Substitutions in a nanobody directed at a YARHG domain protein

The target is a YARHG domain-containing protein from Methyloligella, possibly a single domain of it: MRLSATILGLGLAFGGAALSATPAAAYTCGELWWLRNQIYHANGYCFKTRNAINTFGNAGCLYDNANSMPMSTTDRDAVATIKQQERYQGCR

The starting nanobody, numbered sequentially along its chain, is: QVQLVESGGSLVQPGGSLRLSCAASGRTASIFDMGWFRQAPGKEREFVAAISLFFGSTNYADSAKGRFTLSRDNTKNTVYLQMNSLKPDDTAVYYCAAGPLLRGSADWKDADYWGQGTQVTVSS

Predicted complex (target, then binder):
């Protein structure tokens, strides 16, 4: 039986590095959401949800579809990293 | 794109203090964390501390808690690691790191940018 990431919280066999890597506490889900959408905002995304519009605004936005935004490789990778962390810590 | 330049590494006696600096230059729009890792000879690189550039919160490895303080100069794109009560076990090359998340990932390899390192030696 493989010990999964769910057992990492139990302090088994993974050692101190795994415990110090329990990075789920480094950012809240709201903070991760903000960071990800800050990248979209900086790239000219026209937000569709009320929460994102209220937080960032749509003034001067350029793109209605995230897939059509000319994001740099760095920005695409940052979004992917944040999404991965959101999944890891159970954010919606 | 983004360059990180460390400074401040030196030889100090046990119990001494050092302040490391890391200046970031270039395009930093997707850099949300900056921090420090270290690598002693024959050991794996390990996380030391990270700061959230937008939220100001800090995270420290257990070995650094209570002795090291990470801070940011908002006007210079520079972070500082104040290291107090230094021990021989703190001897390592200290690397500045930056990326979208340093401690928000299960794998510290997610840092996108690394400095060249600055040597800290604590004589025993």
């Amino acid at each position: 039986m493989r010990l999964s990431a769910t057992i990492l919280g139990l302090g088994l066999a993974f050692g101190g590095a795994a415990l110090s890597a329990t990075p789920a506490a480094a950012y809240t889900c709201g903070e991760l959401w903000w960071l990800r959408n800050q990248i979209y905002h900086a790239n000219g995304y026209c937000f569709k949800t009320r929460n994102a519009i209220n937080t960032f605004g749509n003034a001067g936005c350029l793109y209605d579809n995230a897939n059509s935004m000319p994001m740099s490789t760095t920005d695409r990778d940052a979004v992917a990293t944040i999404k991965q962390q959101e999944r890891y810590q159970g954010c919606r | 794109q983004v360059q990180l330049v460390e400074s401040g590494g030196s030889l100090v006696q046990p119990g001494g203090s050092l302040r490391l600096s890391c200046a970031a230059s270039g395009r930093t729009a997707s850099i949300f964390d900056m921090g420090w890792f270290r690598q002693a000879p024959g050991k794996e690189r390990e996380f030391v501390a990270a700061i959230s550039l937008f939220f100001g919160s800090t995270n420290y490895a257990d070995s650094a808690k209570g002795r090291f303080t990470l801070s940011r100069d908002n006007t210079k794109n520079t972070v500082y690691l104040q290291m107090n009560s230094l021990k021989p076990d703190d001897t390592a090359v200290y690397y500045c790191a930056a990326g979208p998340l340093l401690r928000g990932s299960a794998d510290w390899k997610d840092a996108d940018y690394w400095g060249q390192g600055t040597q800290v030696t604590v004589s025993s």

All structures and binding outcomes here are computed, and none has been checked by experiment.

In round one, with D33L+F54L+L101T+A106L, predicted binding gets much worse. In the parent, the binder's D33 hydrogen-bonds to and packs against target Y27, F54 rests on target W34 and L35, and L101 reaches target Y27, L32, T81, I82 and Q85. A106 makes no steady contact. The variant has no reliable pose, so the damage cannot be assigned, though it removes polar and hydrophobic partners together.

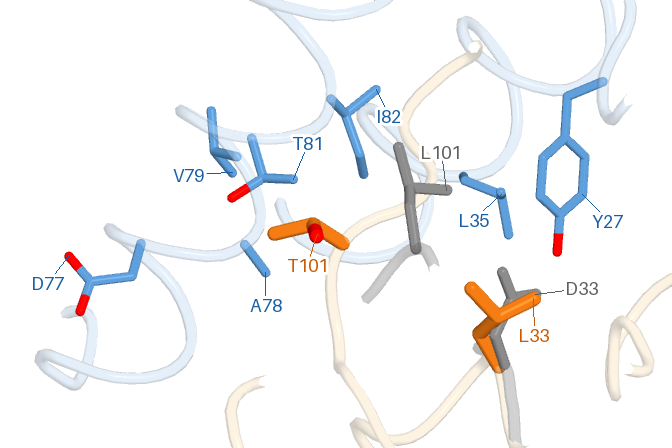
L101T and D33L are laid onto the parent's pose near target Y27, T81 and I82, with old side chains gray, new ones orange and target residues blue. Here and below, any dashes link polar atoms that lie close in one sampled model; some don't hold up in repeat predictions, and the text doesn't count them.

D33E+F55L+L101Y+Y113S appears, in the prediction, to impair binding severely. The binder's F55 in CDR2 normally lies against target Y27, E31, W34 and L35, while Y113 only grazes target T74. Glutamate keeps the charge at 33 but lengthens its reach, leucine removes the ring at 55, and tyrosine adds bulk at 101. Any of these could spoil the fit around Y27, but no dependable pose emerges to show which.

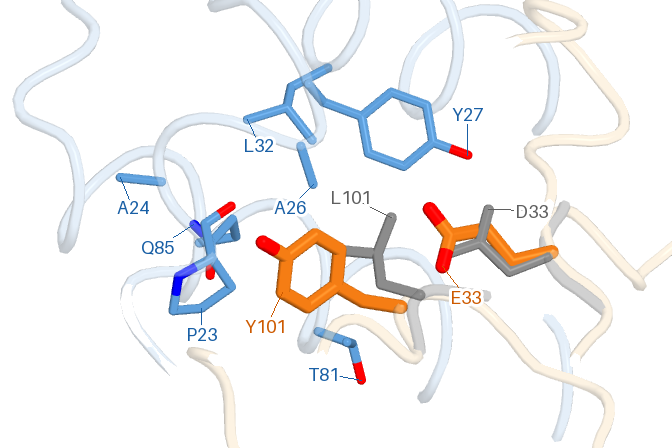
L101Y and D33E are overlaid on the parent's pose beside target Y27, L32, T81 and Q85.

Following F32Y+S105F, the binder is predicted to bind far more weakly. Its F32, in CDR1, sits against target L35, I39 and I82. Tyrosine keeps L35 and I39 and hydrogen-bonds to target Q38, but loses I82 as the pose shifts. In CDR3, position 105 swaps a glancing touch on target Q85 for packing on P23. The new contacts evidently do not compensate for the rearrangement.

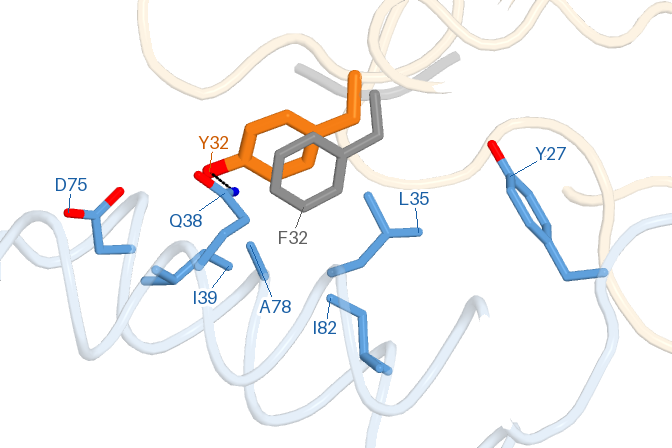
F32Y is shown with target L35, Q38, I39 and I82.

For D33R+F54L+G104V+A106L, the computed result is a large loss relative to the parent, with no trustworthy pose. Neither G104 nor A106 in the binder's CDR3 had steady contact with the target. The more obvious suspects are the long, positive arginine replacing the aspartate that holds target Y27, and the missing ring beside target W34, though valine could also restrict the loop.

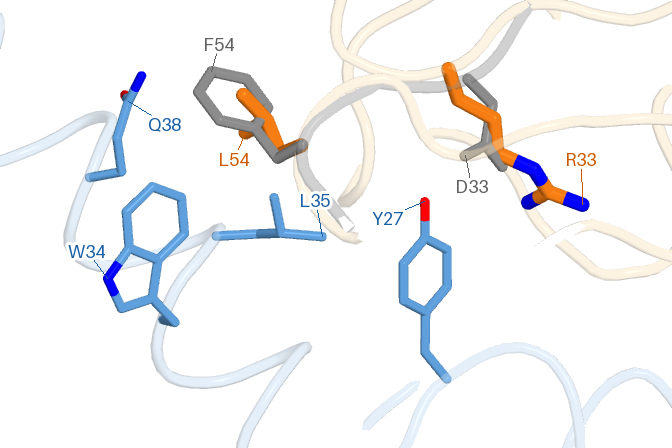
F54L and D33R are placed on the parent's pose next to target Y27, W34 and L35.

With the parent as the baseline, F54L alone lowers predicted affinity. Leucine still meets target W34 but no longer reaches L35. The pose moves and the effect spreads, with the binder's F32 losing target I82 and its F55 losing W34. I infer that the broad aromatic face at 54 helps seat its neighbours, a job that hydrophobicity alone does not do.

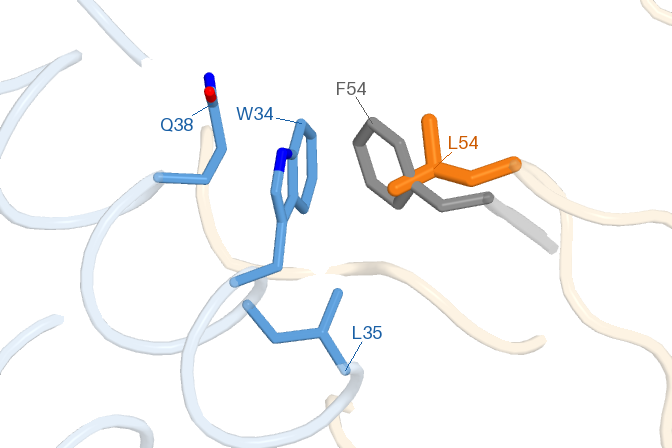
F54L is shown beside target W34, L35 and Q38.

For N59D, the computed call on binding is neutral. This CDR2 position has no steady target contact as either amide or acid, so the added charge has no evident partner. Elsewhere the binder's R103 picks up packing on target Y27, without a clear benefit. The starting design remains the parent.

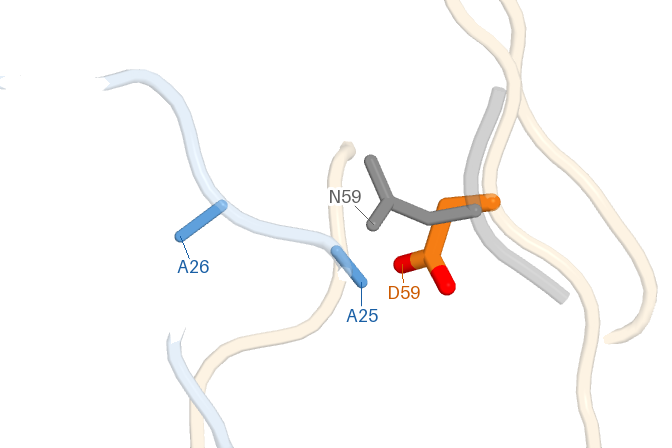
N59D is shown with target A25 and A26.

When it comes to S30K+N59M, predicted binding falls sharply. The binder's S30, in CDR1, had hydrogen-bonded to target D75. Lysine might seem a natural partner for that acid, but the variant finds no convincing pose. Since 59 had no steady contact, I suspect the long side chain does not fit at 30, although methionine is not separately tested.

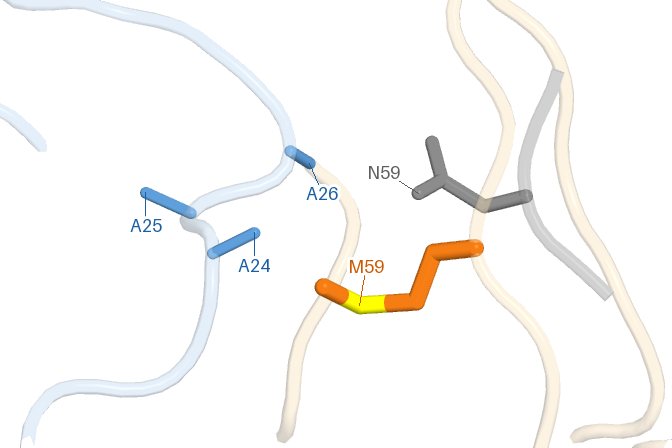
N59M is shown near target A24, A25 and A26.

F32Y+S105I appears to impair binding in the model. The binder's Y32 again trades target I82 for a hydrogen bond to Q38, and again the pose shifts. Its I105 packs against target Q85 and Y88. The loss is smaller than with F105, so position 105 matters to the result, but both variants share a tyrosine that may be too large or too polar for its site.

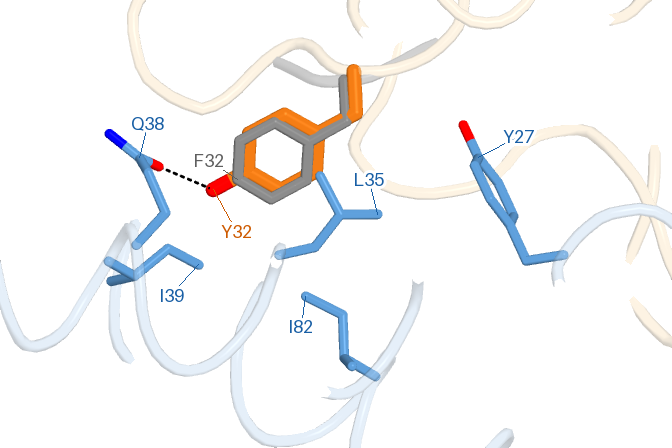
F32Y is drawn among target Y27, L35, Q38, I39 and I82.

Following F32V, the binder is expected to bind more strongly. Valine keeps only target L35, giving up I39 and I82, and the gain seems to come from its neighbours. In the shifted pose, the backbone of the binder's A29 hydrogen-bonds to target Q38, and its S30 packs against target T74 and D75. The smaller side chain probably lets CDR1 settle closer to the helices. This variant becomes the parent.

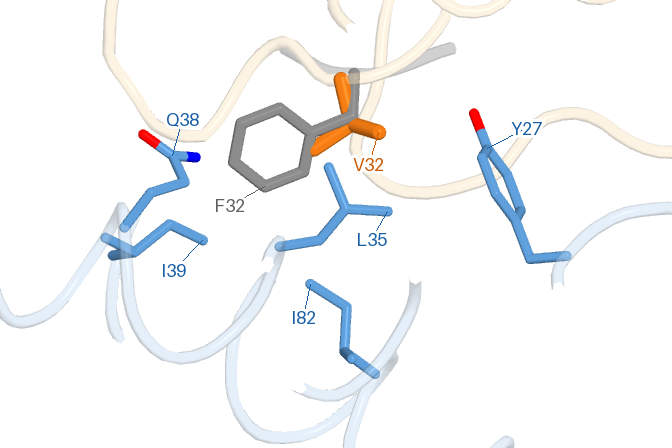
F32V is shown with target L35, Q38, I39 and I82.

For V32I+F54I, the predicted result is a large loss against the new parent. The binder's I32 still touches only target L35. Its F54 had by now spanned target W34, L35 and Q38, and isoleucine drops Q38. The pose shifts and the A29 backbone bond to Q38 disappears. Losing the ring fits the F54L result, but extra bulk at 32 may contribute too.

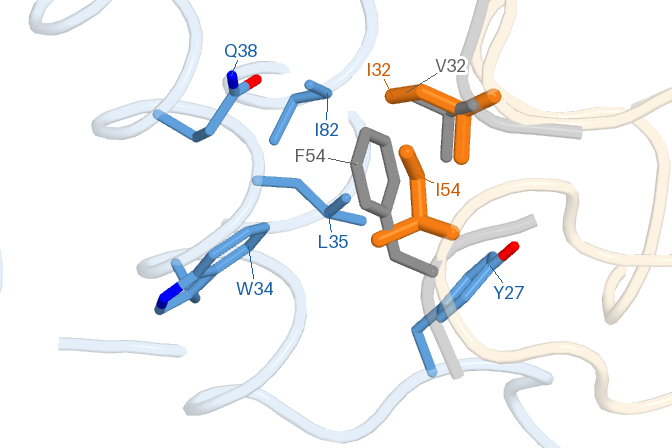
F54I and V32I are shown near target W34, L35 and Q38.

Against the parent, S30G+A106R raises predicted affinity. The binder's G30 gives up serine's packing on target T74 and D75 but holds D75 through its backbone. With the pose adjusted, the binder's T28 also hydrogen-bonds to D75, and its I31 packs on T74. Neither alanine nor arginine at 106 makes steady contact. Glycine's flexibility is a plausible cause, though the substitutions are not separated, and both are carried forward.

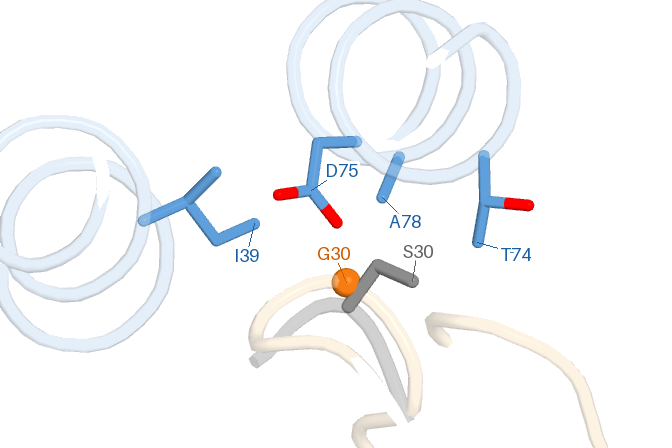
S30G is shown with target I39, T74, D75 and A78.

The prediction for D110N comes out neutral. This CDR3 residue has no steady contact with the target before or after, which probably explains why removing its charge makes little difference. The parent is kept.

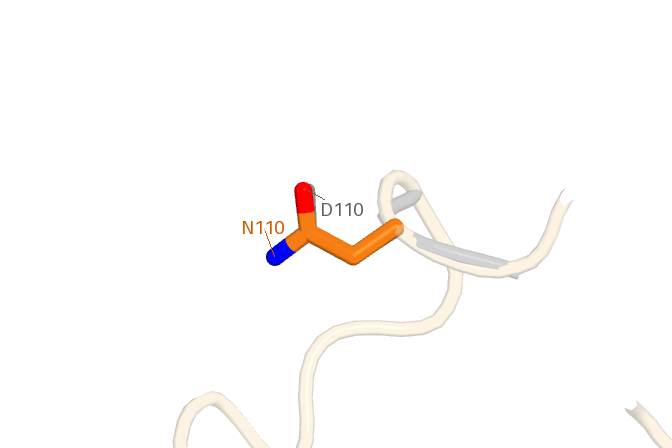
D110N is shown with no target residue close enough to draw.

With P100V+L101I+K109D+D110N, modelled binding gets better. The binder's V100 keeps proline's contacts with target A78 and T81 and adds I82. Surprisingly, I101 loses all the steady packing that leucine had, while the neighbouring L102 takes over target Y27 and Q85, and R103 leaves Y27. D109 stays off the target and N110 only brushes T81. CDR3 seems to have repacked, perhaps freed by the loss of proline, but no single substitution can take the credit. All four enter the parent.

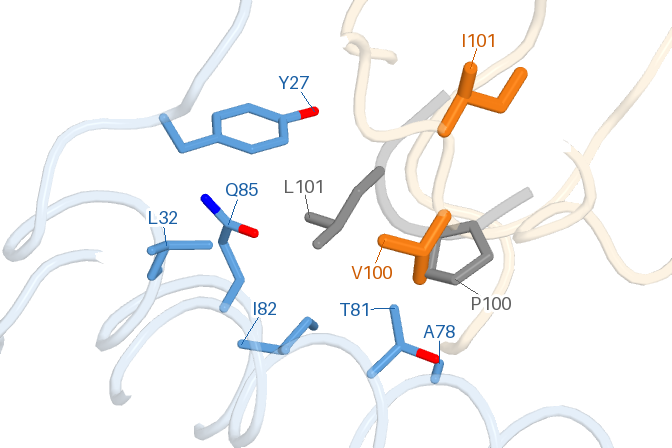
P100V and L101I are shown against target Y27, A78, T81, I82 and Q85.

R103Y appears to have no real effect on predicted binding. The binder's arginine packed on target P23, whereas tyrosine merely skims A24 and A26, and L102 loses target Y27. The contacts would suggest a loss, so they do not explain the tie. Arginine stays.

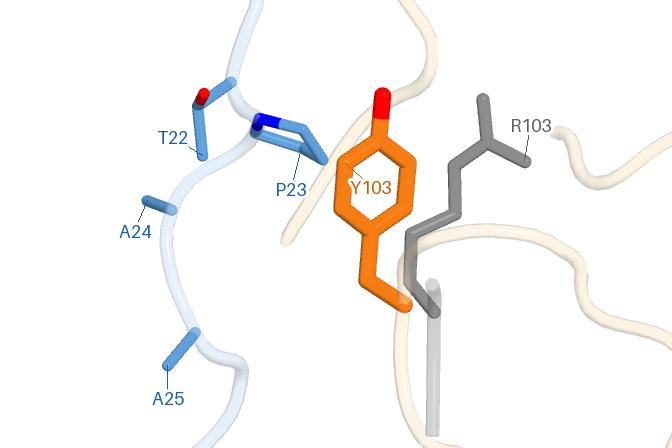
R103Y is shown beside target T22, P23, A24 and A25.

Following G30K+D33I+S52R+L102M, the binder is predicted to bind much more weakly, and no credible pose is found. In the parent, its D33 and S52 both hydrogen-bond to and pack on target Y27, L102 lies against Y27 and Q85, and G30 holds target D75. Isoleucine cannot make a side-chain hydrogen bond, and arginine is far larger than serine. Crowding or stripping the Y27 site is a likely cause, as is lysine at 30.

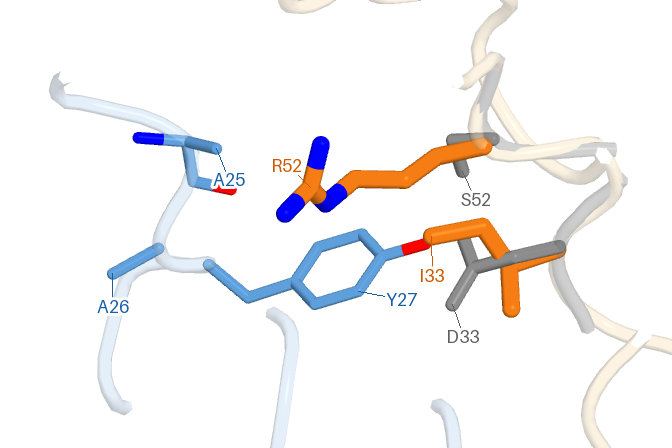
S52R and D33I are superimposed on the parent's pose near target A25, A26 and Y27.

For I31L+F55V, the computed outcome is a large loss relative to the parent. The binder's F55 covered target Y27, E31, W34 and L35, and valine keeps steady contact with none of them. Its L31 only grazes target T74, where isoleucine had packed, and the pose shifts. The missing ring is probably the larger injury, though it is not isolated.

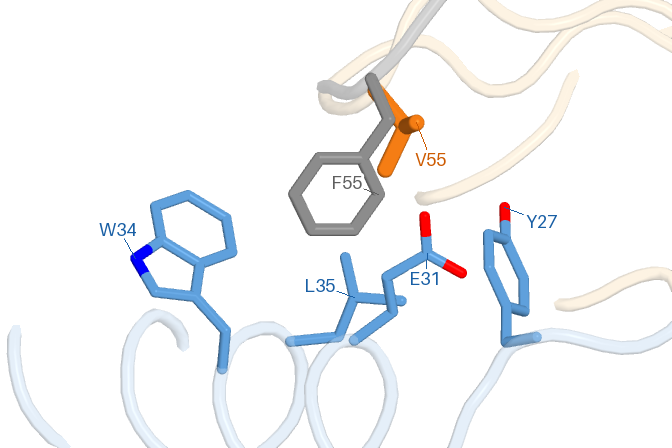
F55V is shown with target Y27, E31, W34 and L35.

The best design overall comes from round thirteen and carries S30G+F32V+P100V+L101I+A106R+K109D+D110N. It has a confidently modelled interface and is predicted to bind far better than the start: QVQLVESGGSLVQPGGSLRLSCAASGRTAGIVDMGWFRQAPGKEREFVAAISLFFGSTNYADSAKGRFTLSRDNTKNTVYLQMNSLKPDDTAVYYCAAGVILRGSRDWDNADYWGQGTQVTVSS

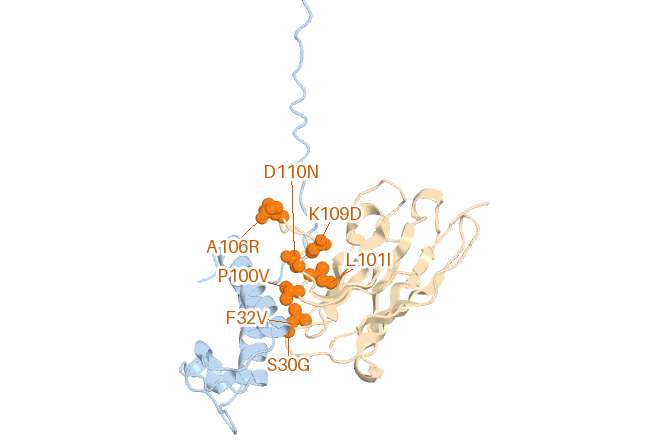
The whole final complex is shown with the target pale blue, the binder pale orange and side chains that differ from the start as orange spheres.

The predictions favor a binder that surrounds target Y27 with short polar side chains and hydrophobic packing, here D33 and S52 together with F55 and L102. Every variant that replaced D33 lost its pose, although each had other substitutions too. Over target W34 and L35, they favor aromatic rings at binder positions 54 and 55, with the most direct evidence at 54.

In CDR1 they favor small residues, valine at 32 and glycine at 30, in a loop that offers backbone hydrogen bonds to target Q38 and D75, supported by T28 on D75 and I31 on T74. In CDR3 they favor aliphatic packing, with V100 against target A78, T81 and I82 and L102 reaching Q85. The binder's Y113 also hydrogen-bonds to target T74, while its D112 sits near the like-charged target D77, a possible repulsion that remains untested.

The substitutions to avoid, on these predictions, are aliphatic replacements for the CDR2 rings, tyrosine at 32, lysine at 30 and changes to the polar pair at Y27. Single substitutions at 59, 103 and 110 offer little. A new contact need not help, and a lost one can be worthwhile when the rest of the loop fits better.